A binder for this site on a phosphoesterase from Ignatzschineria had to cover a mixed surface of helix, strand and loop, shielding its hydrophobic side chains from water while giving nearby polar groups suitable partners. The starting design was a 66-residue minibinder. All structures were predicted, and each outcome came from comparing modelled interfaces rather than from measurement.

Target sequence: MITKDYQDQKGGKILILSDSHGDVTTMIDIVAFWQKAIDVVLFLGDGAEELLEVAYIFAELPFFAVTGNNDAVIAPNSRVNFPLEQTLTLFGHRFYLTHGHIAPYAAVKAEVLTRAKKASASVALYGHLHIPEVYIDDNMRRFNPGSIAYPRGNSEPSYLILTINQDYLEYQFFNAKSHQKIEGM

Starting binder: MGKHLPIFFQLDPDDEEITALFIYPRRTEDGAEFTFEDDNGNSITVPKAKSYLEAIAAYAEKVKEQ

Predicted complex (target, then binder):
């Protein structure tokens, strides 16, 4: 279910983060840097505890999240958790969000694409691998924002900004520490 | 008015139904008032809290009392 606030907007900017693994300071710095330019934050898992702290600090921004494989139960005695996967409609596009850990590590990219297509999504977002990734075909864009804290595969700590409306989607990866554009992606 | 996080909520681990929750904070002088809205149209506002975790715990207790 999508809130009324961004169903009324024709275009905007989306901040996409993942795999903070306890680094609340970096997450605060990223959201603070972009807070006046973005409309929504999407978090793809493995940092639910710090995401809740950040969402409390930036209470005027909407946050959506999925559970990662290293996320504990959000609150004792409540049995409340972020979903393992969800679909959202944002700025005229259907998004499929998952951490990706349900699949074997070598099959994560393919499984995310398969599940996103079954959900009739045009944009798929995932985390887990700690490596920023773009895949584009005629009907699907798949992104991993990388890890803001613990990059793998000789990548940089990173996050993703989408600039989007019904007619276009532009993407830009940024270094999570310097906020400089990551070129060549 | 507010921002929210979609959270699946399960009070009984044997229950097959999963309720989506949207959580709307409204800042107050020393904390926030949190309104919880589920996908069945129910809306509950809990006492002022200083964190999402505190608010979620209060929500869970209020749901048990019903």
């Amino acid at each position: 279910m999508i809130t009324k606030d961004y169903q009324d907007q024709k275009g905007g900017k989306i901040l996409i983060l993942s795999d903070s693994h306890g680094d609340v300071t970096t997450m605060i710095d990223i959201v603070a840097f972009w807070q006046k330019a973005i409309d929504v934050v999407l978090f793809l898992g493995d940092g639910a505890e710090e995401l809740l702290e950040v969402a409390y600090i930036f209470a005027e921004l909407p946050f959506f999240a999925v559970t990662g494989n290293n996320d504990a139960v959000i609150a004792p005695n409540s049995r409340v958790n972020f979903p393992l996967e969800q679909t959202l409609t944002l700025f005229g596009h259907r998004f499929y969000l998952t951490h990706g850990h349900i699949a074997p590590y070598a099959a994560v990219k393919a499984e995310v694409l398969t599940r996103a297509k079954k959900a009739s999504a045009s944009v798929a977002l995932y985390g887990h691998l700690h490596i920023p990734e773009v895949y584009i075909d005629d009907n699907m864009r798949r992104f991993n924002p990388g890890s803001i804290a613990y990059p793998r595969g000789n990548s940089e700590p990173s996050y993703l900004i989408l600039t989007i409306n019904q007619d276009y989607l532009e993407y830009q990866f940024f270094n999570a520490k310097s906020h400089q554009k990551i070129e060549g992606m | 008015m507010g921002k929210h996080l979609p959270i699946f909520f399960q009070l009984d681990p044997d229950d097959e139904e999963i309720t989506a929750l949207f959580i709307y904070p409204r800042r107050t002088e020393d904390g926030a008032e949190f309104t919880f809205e589920d996908d069945n149209g129910n809306s509950i506002t809990v006492p002022k809290a200083k964190s999402y975790l505190e608010a979620i715990a209060a929500y869970a207790e209020k749901v048990k009392e019903q």

## Trial 1

Changing binder lysine 3 to phenylalanine, phenylalanine 8 to aspartate, leucine 11 to aspartate and aspartate 39 to glutamate reduced predicted binding. Lys3 had lain along the target's Ala59–Pro62 loop and hydrogen-bonded to its backbone, whereas Phe3 only grazed it. Asp8 kept the contacts with target Asn81 and Pro83, but Asp11 lost a backbone hydrogen bond to target Arg79. No single change could be blamed, and the starting design remained the current lead.

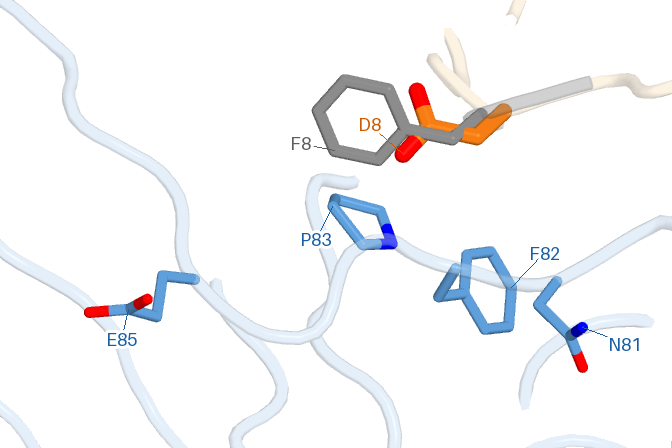
Phenylalanine 8 to aspartate near target Asn81, Phe82 and Pro83, with the old side chain gray, the new one orange and target residues blue. Each close-up shows one of several predicted models, with close polar atoms joined by dashes; only those that persist from model to model count as bonds in the text.

## Trial 2

A variant combining lysine 3 to arginine, phenylalanine 22 to glutamine, tyrosine 52 to tryptophan and lysine 64 to glycine ranked far lower. No reliable pose emerged. Binder Tyr52 had rested against target helix residues Leu52, Ala55 and Tyr56, where a larger ring may not have fitted, although the other changes could equally have been responsible.

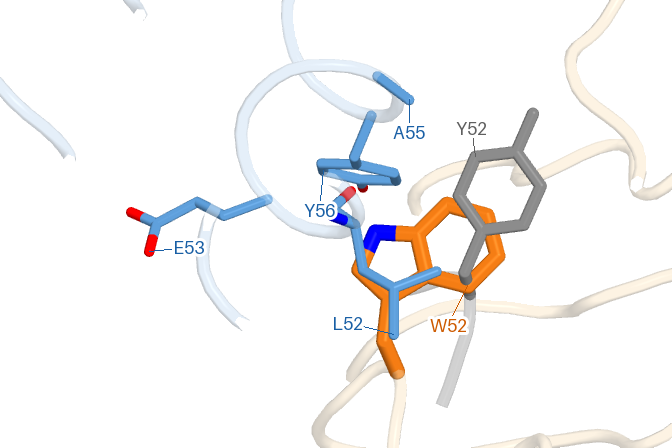
Tyrosine 52 to tryptophan beside target Leu52, Ala55 and Tyr56.

## Trial 3

Lysine 3 to methionine left predicted binding essentially unchanged and was not retained. The uncharged side chain left the target's Ala59–Pro62 loop for target Lys4 and Phe64, while binder His4 gained a hydrogen bond to the backbone of target Leu61. Gains and losses apparently balanced.

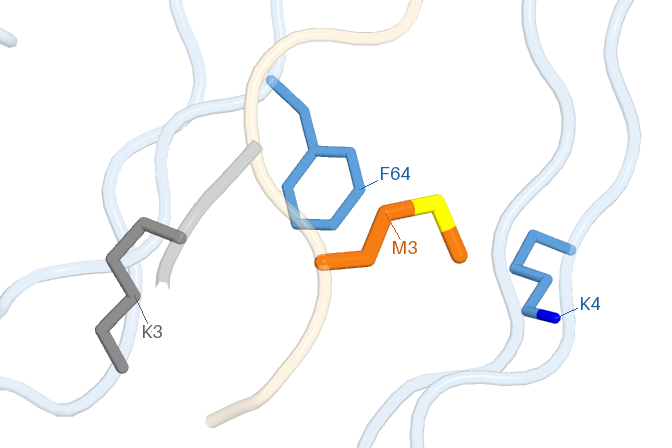
Lysine 3 to methionine near target Lys4 and Phe64, with the old binder laid onto the new pose.

## Trial 4

Histidine 4 to isoleucine was expected to hurt. Both residues made only light contact around target Phe63 and Phe64, but binder Gln10 lost its backbone pairing with target Arg79, and Lys3 slipped from target Pro62. The branched side chain may have altered how the binder's N-terminal segment lay along the target.

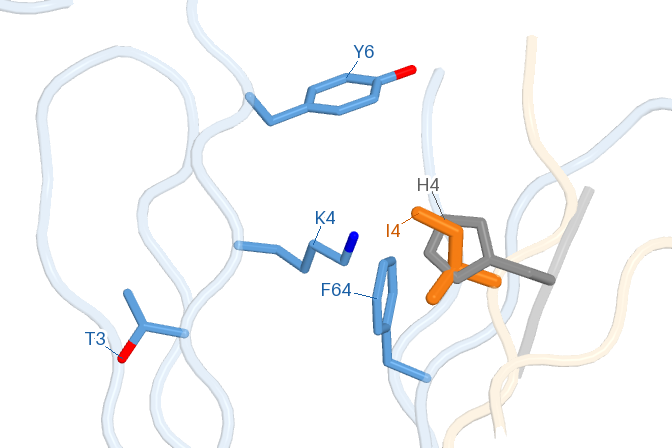
Histidine 4 to isoleucine near target Lys4, Tyr6 and Phe64.

## Trial 5

With alanine 32 to valine, the design ranked about level with the current lead, which stayed in place. The larger side chain reached the ring of target Tyr56, which alanine had only brushed. Binder Arg27 stopped lying against that ring, so one contact seemed to replace another.

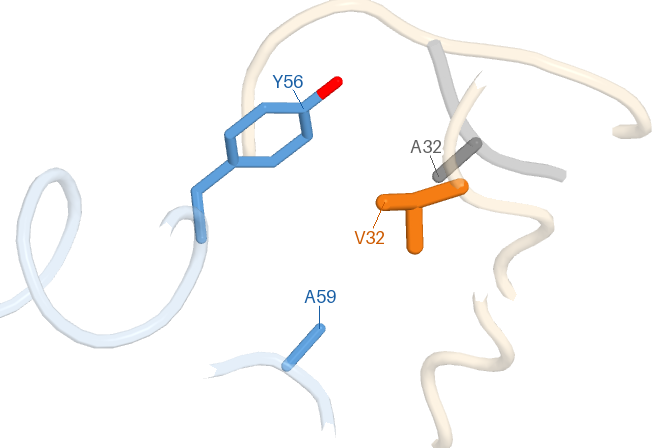
Alanine 32 to valine beside target Tyr56 and Ala59.

## Trial 6

Tyrosine 24 to histidine made no appreciable difference to predicted binding and was set aside. Neither ring, on the binder's second strand, had a steady partner on the target.

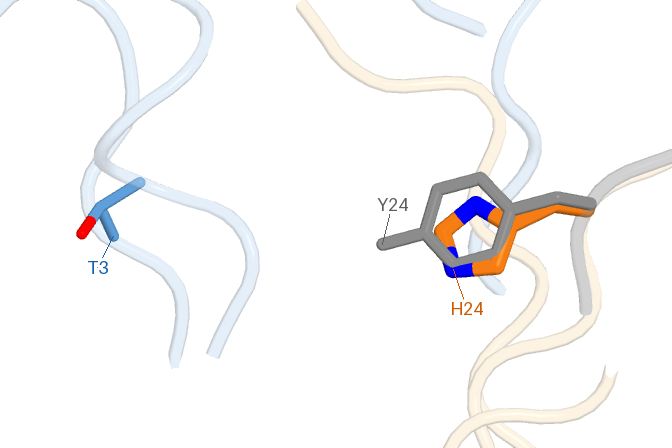
Tyrosine 24 to histidine near target Thr3.

## Trial 7

Predicted binding fell with leucine 5 to alanine, leucine 11 to glutamine, aspartate 12 to phenylalanine and isoleucine 56 to valine. Binder Leu5 had contacted target Phe63 and Phe82, and alanine reached neither. In a shifted pose, Phe12 met target Arg79 and Val56 met target Ala75 and Val80, but Gln11 lacked the former hydrogen bond to Arg79. Lost hydrophobic contact at position 5 was a plausible, though not isolated, cause.

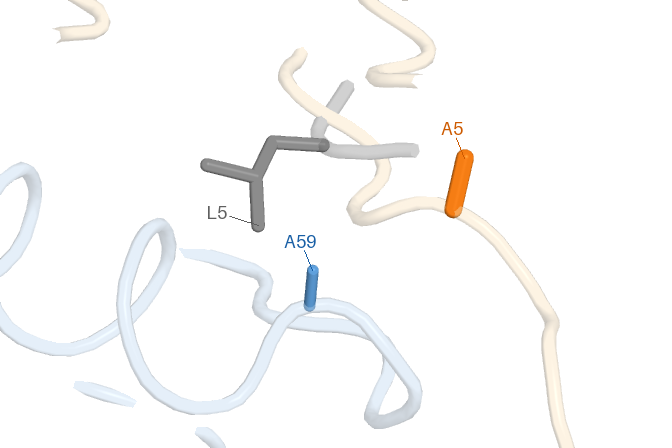
Leucine 5 to alanine near target Ala59, with the old binder laid onto the new pose.

## Trial 8

Phenylalanine 34 to valine was expected neither to help nor to hurt, and was not kept. Valine lost the contact with target Tyr56, but binder Ala32 moved against that ring and Leu5 gained a backbone hydrogen bond with target Phe63, perhaps compensating.

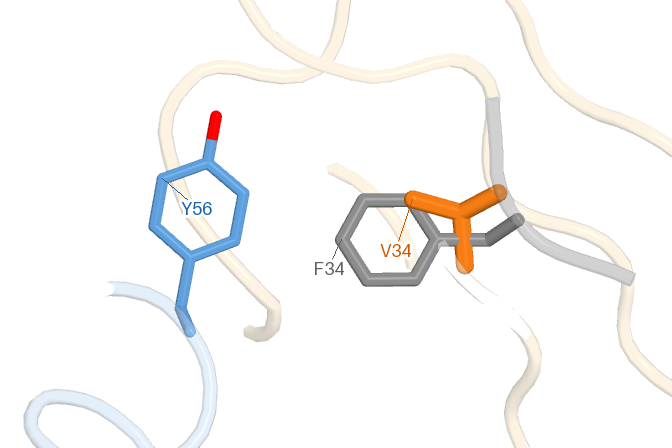
Phenylalanine 34 to valine beside target Tyr56.

## Trial 9

Together, histidine 4 to phenylalanine, leucine 11 to valine, alanine 32 to isoleucine and alanine 49 to leucine sharply reduced predicted binding. The model could not place this binder with confidence. Both alanines had bordered target Tyr56, so enlarging them together may have crowded it, but no contacts were available to confirm this.

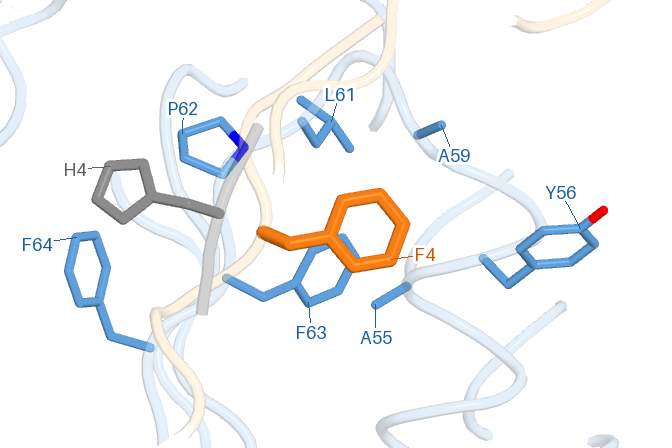
Histidine 4 to phenylalanine near target Pro62, Phe63 and Phe64, with the variant laid onto the earlier pose.

## Trial 10

Predicted binding was about the same after lysine 3 to glutamate, glutamine 10 to asparagine, aspartate 39 to threonine and lysine 50 to glutamine, and none was adopted. The pose shifted: Glu3 made no steady contact, and the backbone at binder position 10 paired with target Asn81 instead of Arg79. Binder Leu5 left target Phe63 and Phe82 for Pro62, while binder Phe8 and Phe9 reached target Phe64 and Ile74, respectively. This suggested an alternative alignment of similar merit.

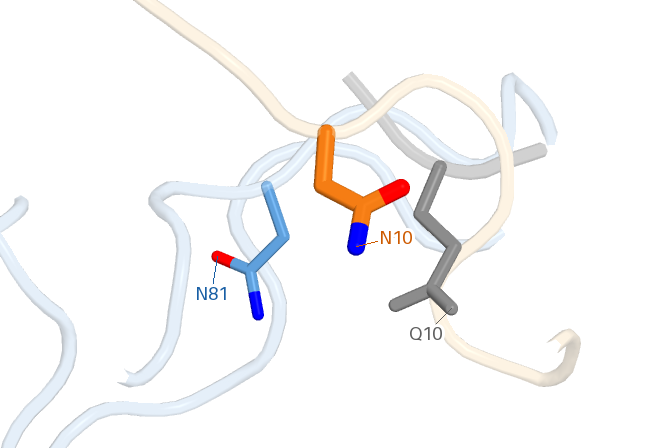
Glutamine 10 to asparagine beside target Asn81, with the old binder laid onto the new pose.

## Trial 11

The combination of glycine 2 to isoleucine, lysine 3 to methionine, alanine 32 to valine and aspartate 39 to glutamate ranked higher and became the current lead. Where glycine had made no steady contact, binder Ile2 met target Tyr6 and Pro62. Met3 lay against target Ile2 and Phe64, Val32 covered target Tyr56, and Glu39 stayed clear of the interface. Binder His4 and Leu5 also gained hydrogen bonds to the backbone of target Leu61 and Phe63, respectively.

A more hydrophobic N-terminus plausibly suited this nonpolar patch. However, Met3 and Val32 had each been neutral alone and Ile2 was never tested separately, so the credit belonged to the set.

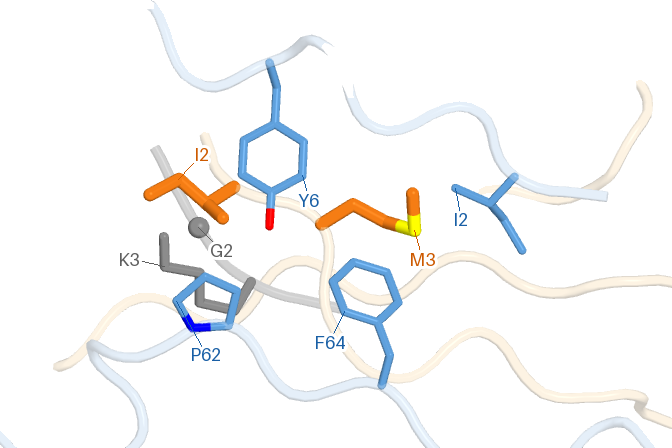
Lysine 3 to methionine and glycine 2 to isoleucine near target Ile2, Tyr6, Pro62 and Phe64, with the old binder laid onto the new pose.

## Trial 12

Serine 51 to leucine was expected to hurt severely, and yielded no dependable pose. The serine had only skimmed target Tyr56, so its contacts did not explain the loss. It sat just before the binder's helix, where serine often caps the first turn, and leucine may have removed that support or crowded the tyrosine.

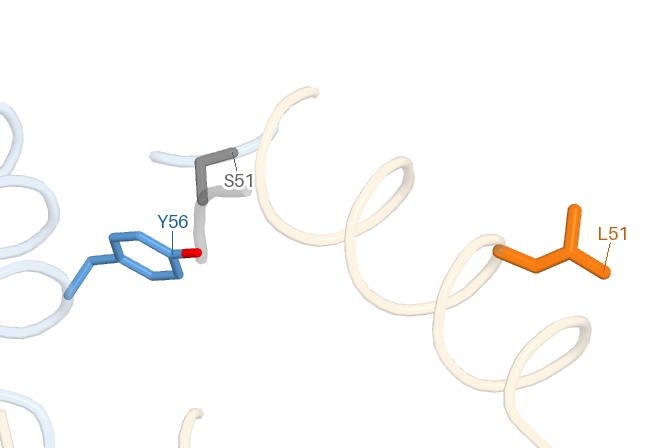
Serine 51 to leucine near target Tyr56, with the variant laid onto the earlier pose.

## Trial 13

Alanine 60 to lysine improved predicted binding, and this variant became the current lead. From the binder's helix, alanine had scarcely reached target Ser78. The longer lysine hydrogen-bonded to Ser78 and to the backbone of target Asn77, probably suiting this polar loop. Elsewhere, target Lys4 gained contact with binder Phe22, a hydrogen bond with Tyr24 and a salt bridge with Glu37, which may also have contributed.

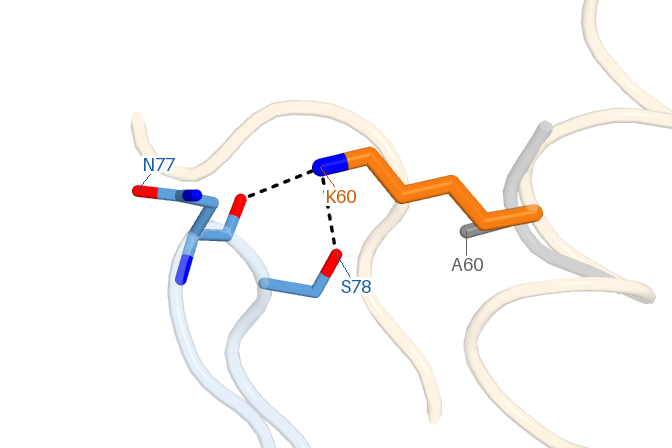
Alanine 60 to lysine beside target Asn77 and Ser78.

## Trial 14

The design ranked lower with proline 6 to leucine. Leucine kept the contact with target Ile2 but traded Phe64 for Pro83. Neighbouring binder Leu5 lost target Leu51 and Ala55, and its backbone pairing with target Phe63 passed to binder His4. Proline's rigid ring had probably held Leu5 in position.

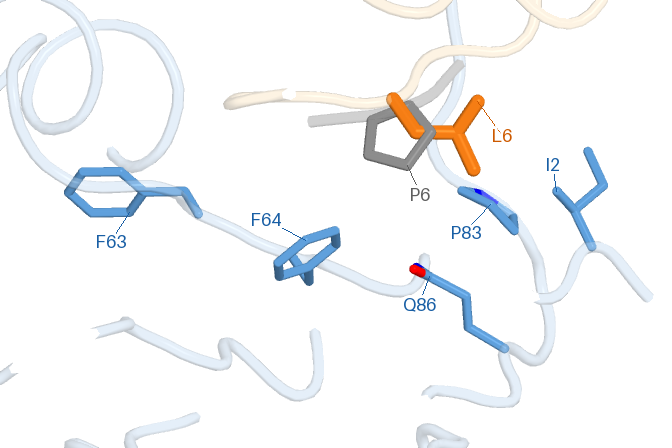
Proline 6 to leucine near target Ile2, Phe64 and Pro83.

## Trial 15

Leucine 5 to phenylalanine, valine 32 to tyrosine, glutamate 37 to valine and isoleucine 56 to alanine greatly reduced predicted binding. The resulting pose was too uncertain to interpret. The changes put larger rings into occupied sites by target Phe63 and Tyr56, removed the charge paired with target Lys4, and shortened a side chain touching target Val80. Any of these could have mattered.

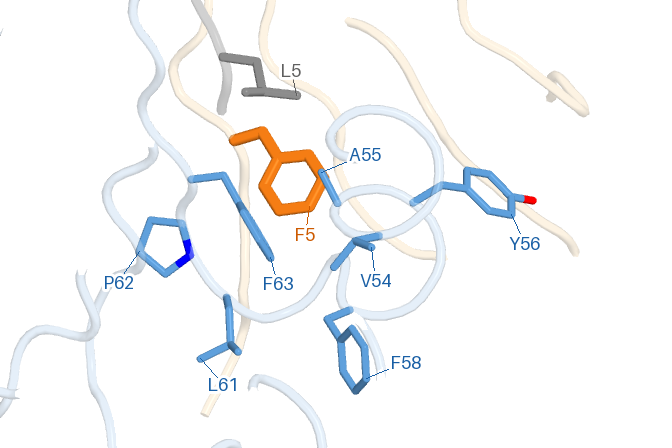
Leucine 5 to phenylalanine near target Ala55, Leu61 and Phe63, with the variant laid onto the earlier pose.

## Trial 16

Phenylalanine 8 to aspartate, this time alone, lowered the ranking. The backbone hydrogen bond with target Asn81 survived, but the ring's contacts with target Met1, Ile2 and Pro83 disappeared, and binder Leu5 withdrew from target Leu51 and Ala55. A small, charged side chain appeared poorly suited to this hydrophobic surface, consistent with trial 1.

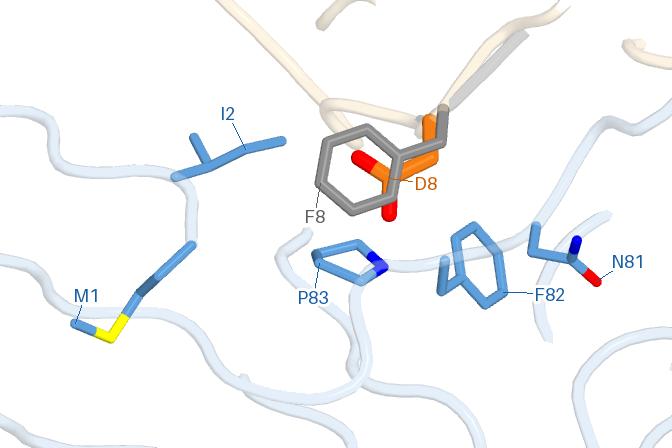
Phenylalanine 8 to aspartate near target Met1, Ile2, Asn81 and Pro83.

## Trial 17

Isoleucine 2 to arginine, leucine 5 to alanine, proline 6 to asparagine and glutamate 37 to asparagine were together expected to hurt. The pose shifted, Arg2 lost target Pro62, and Ala5 gave up the contacts with target Leu51, Ala55 and Phe82. Asn37 could not form the salt bridge with target Lys4. A new hydrogen bond from Asn6 to the backbone of target Phe63 apparently did not offset these losses.

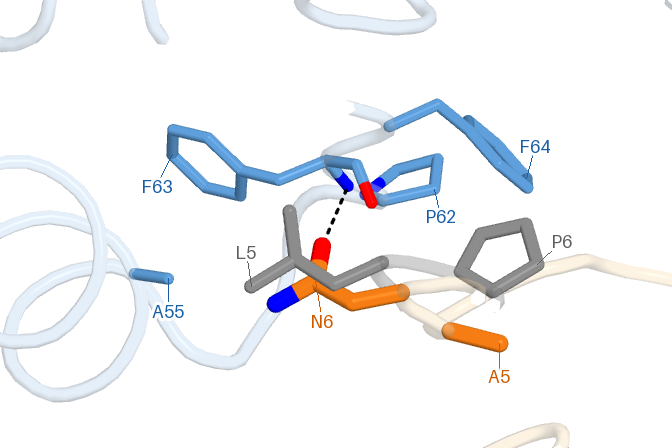
Leucine 5 to alanine and proline 6 to asparagine near target Ala55, Pro62, Phe63 and Phe64, with the old binder laid onto the new pose.

## What the predictions favored

The best design came from trial 13. It carried binder Ile2, Met3, Val32, Glu39 and Lys60, ranked far higher than the starting design, and had a confidently predicted interface.

Final binder: MIMHLPIFFQLDPDDEEITALFIYPRRTEDGVEFTFEDENGNSITVPKAKSYLEAIAAYKEKVKEQ

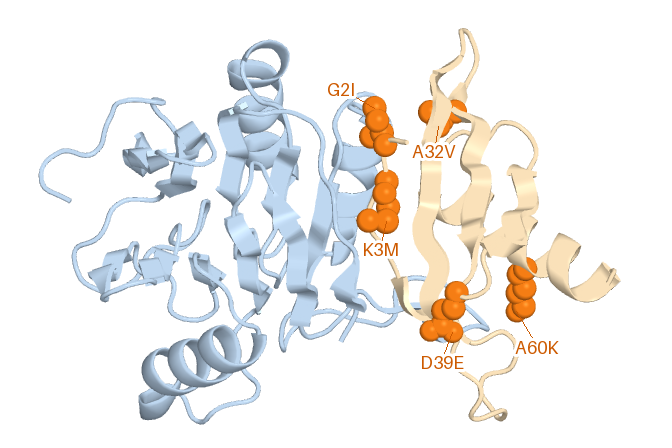
The whole final complex, with the target pale blue, the binder pale orange and side chains that differ from the start as orange spheres.

The predictions favored a largely hydrophobic N-terminal segment, secured by backbone hydrogen bonds from binder positions 5, 8 and 10 to target Phe63, Asn81 and Arg79. Binder Leu5 sat among target Leu51, Ala55, Phe63 and Phe82, rigid Pro6 lay against target Phe64, and aromatic Phe8 covered target Met1, Ile2 and Pro83. Nonpolar side chains at binder positions 2 and 3 were favored as part of a set.

Binder Val32, Phe34 and Tyr52 surrounded target Tyr56, although the ring at position 34 had been dispensable in the starting design, and binder Ile56 met target Val80. At the polar edges, the models favored a long hydrogen-bond donor at binder position 60 for target Asn77 and Ser78, and placed acidic Glu37 against target Lys4.

Single changes argued against isoleucine at binder position 4, leucine at 6 or 51, and aspartate at 8. With less certainty, because several changes came together, the predictions also disfavored shrinking or enlarging binder Leu5 and adding much bulk around target Tyr56.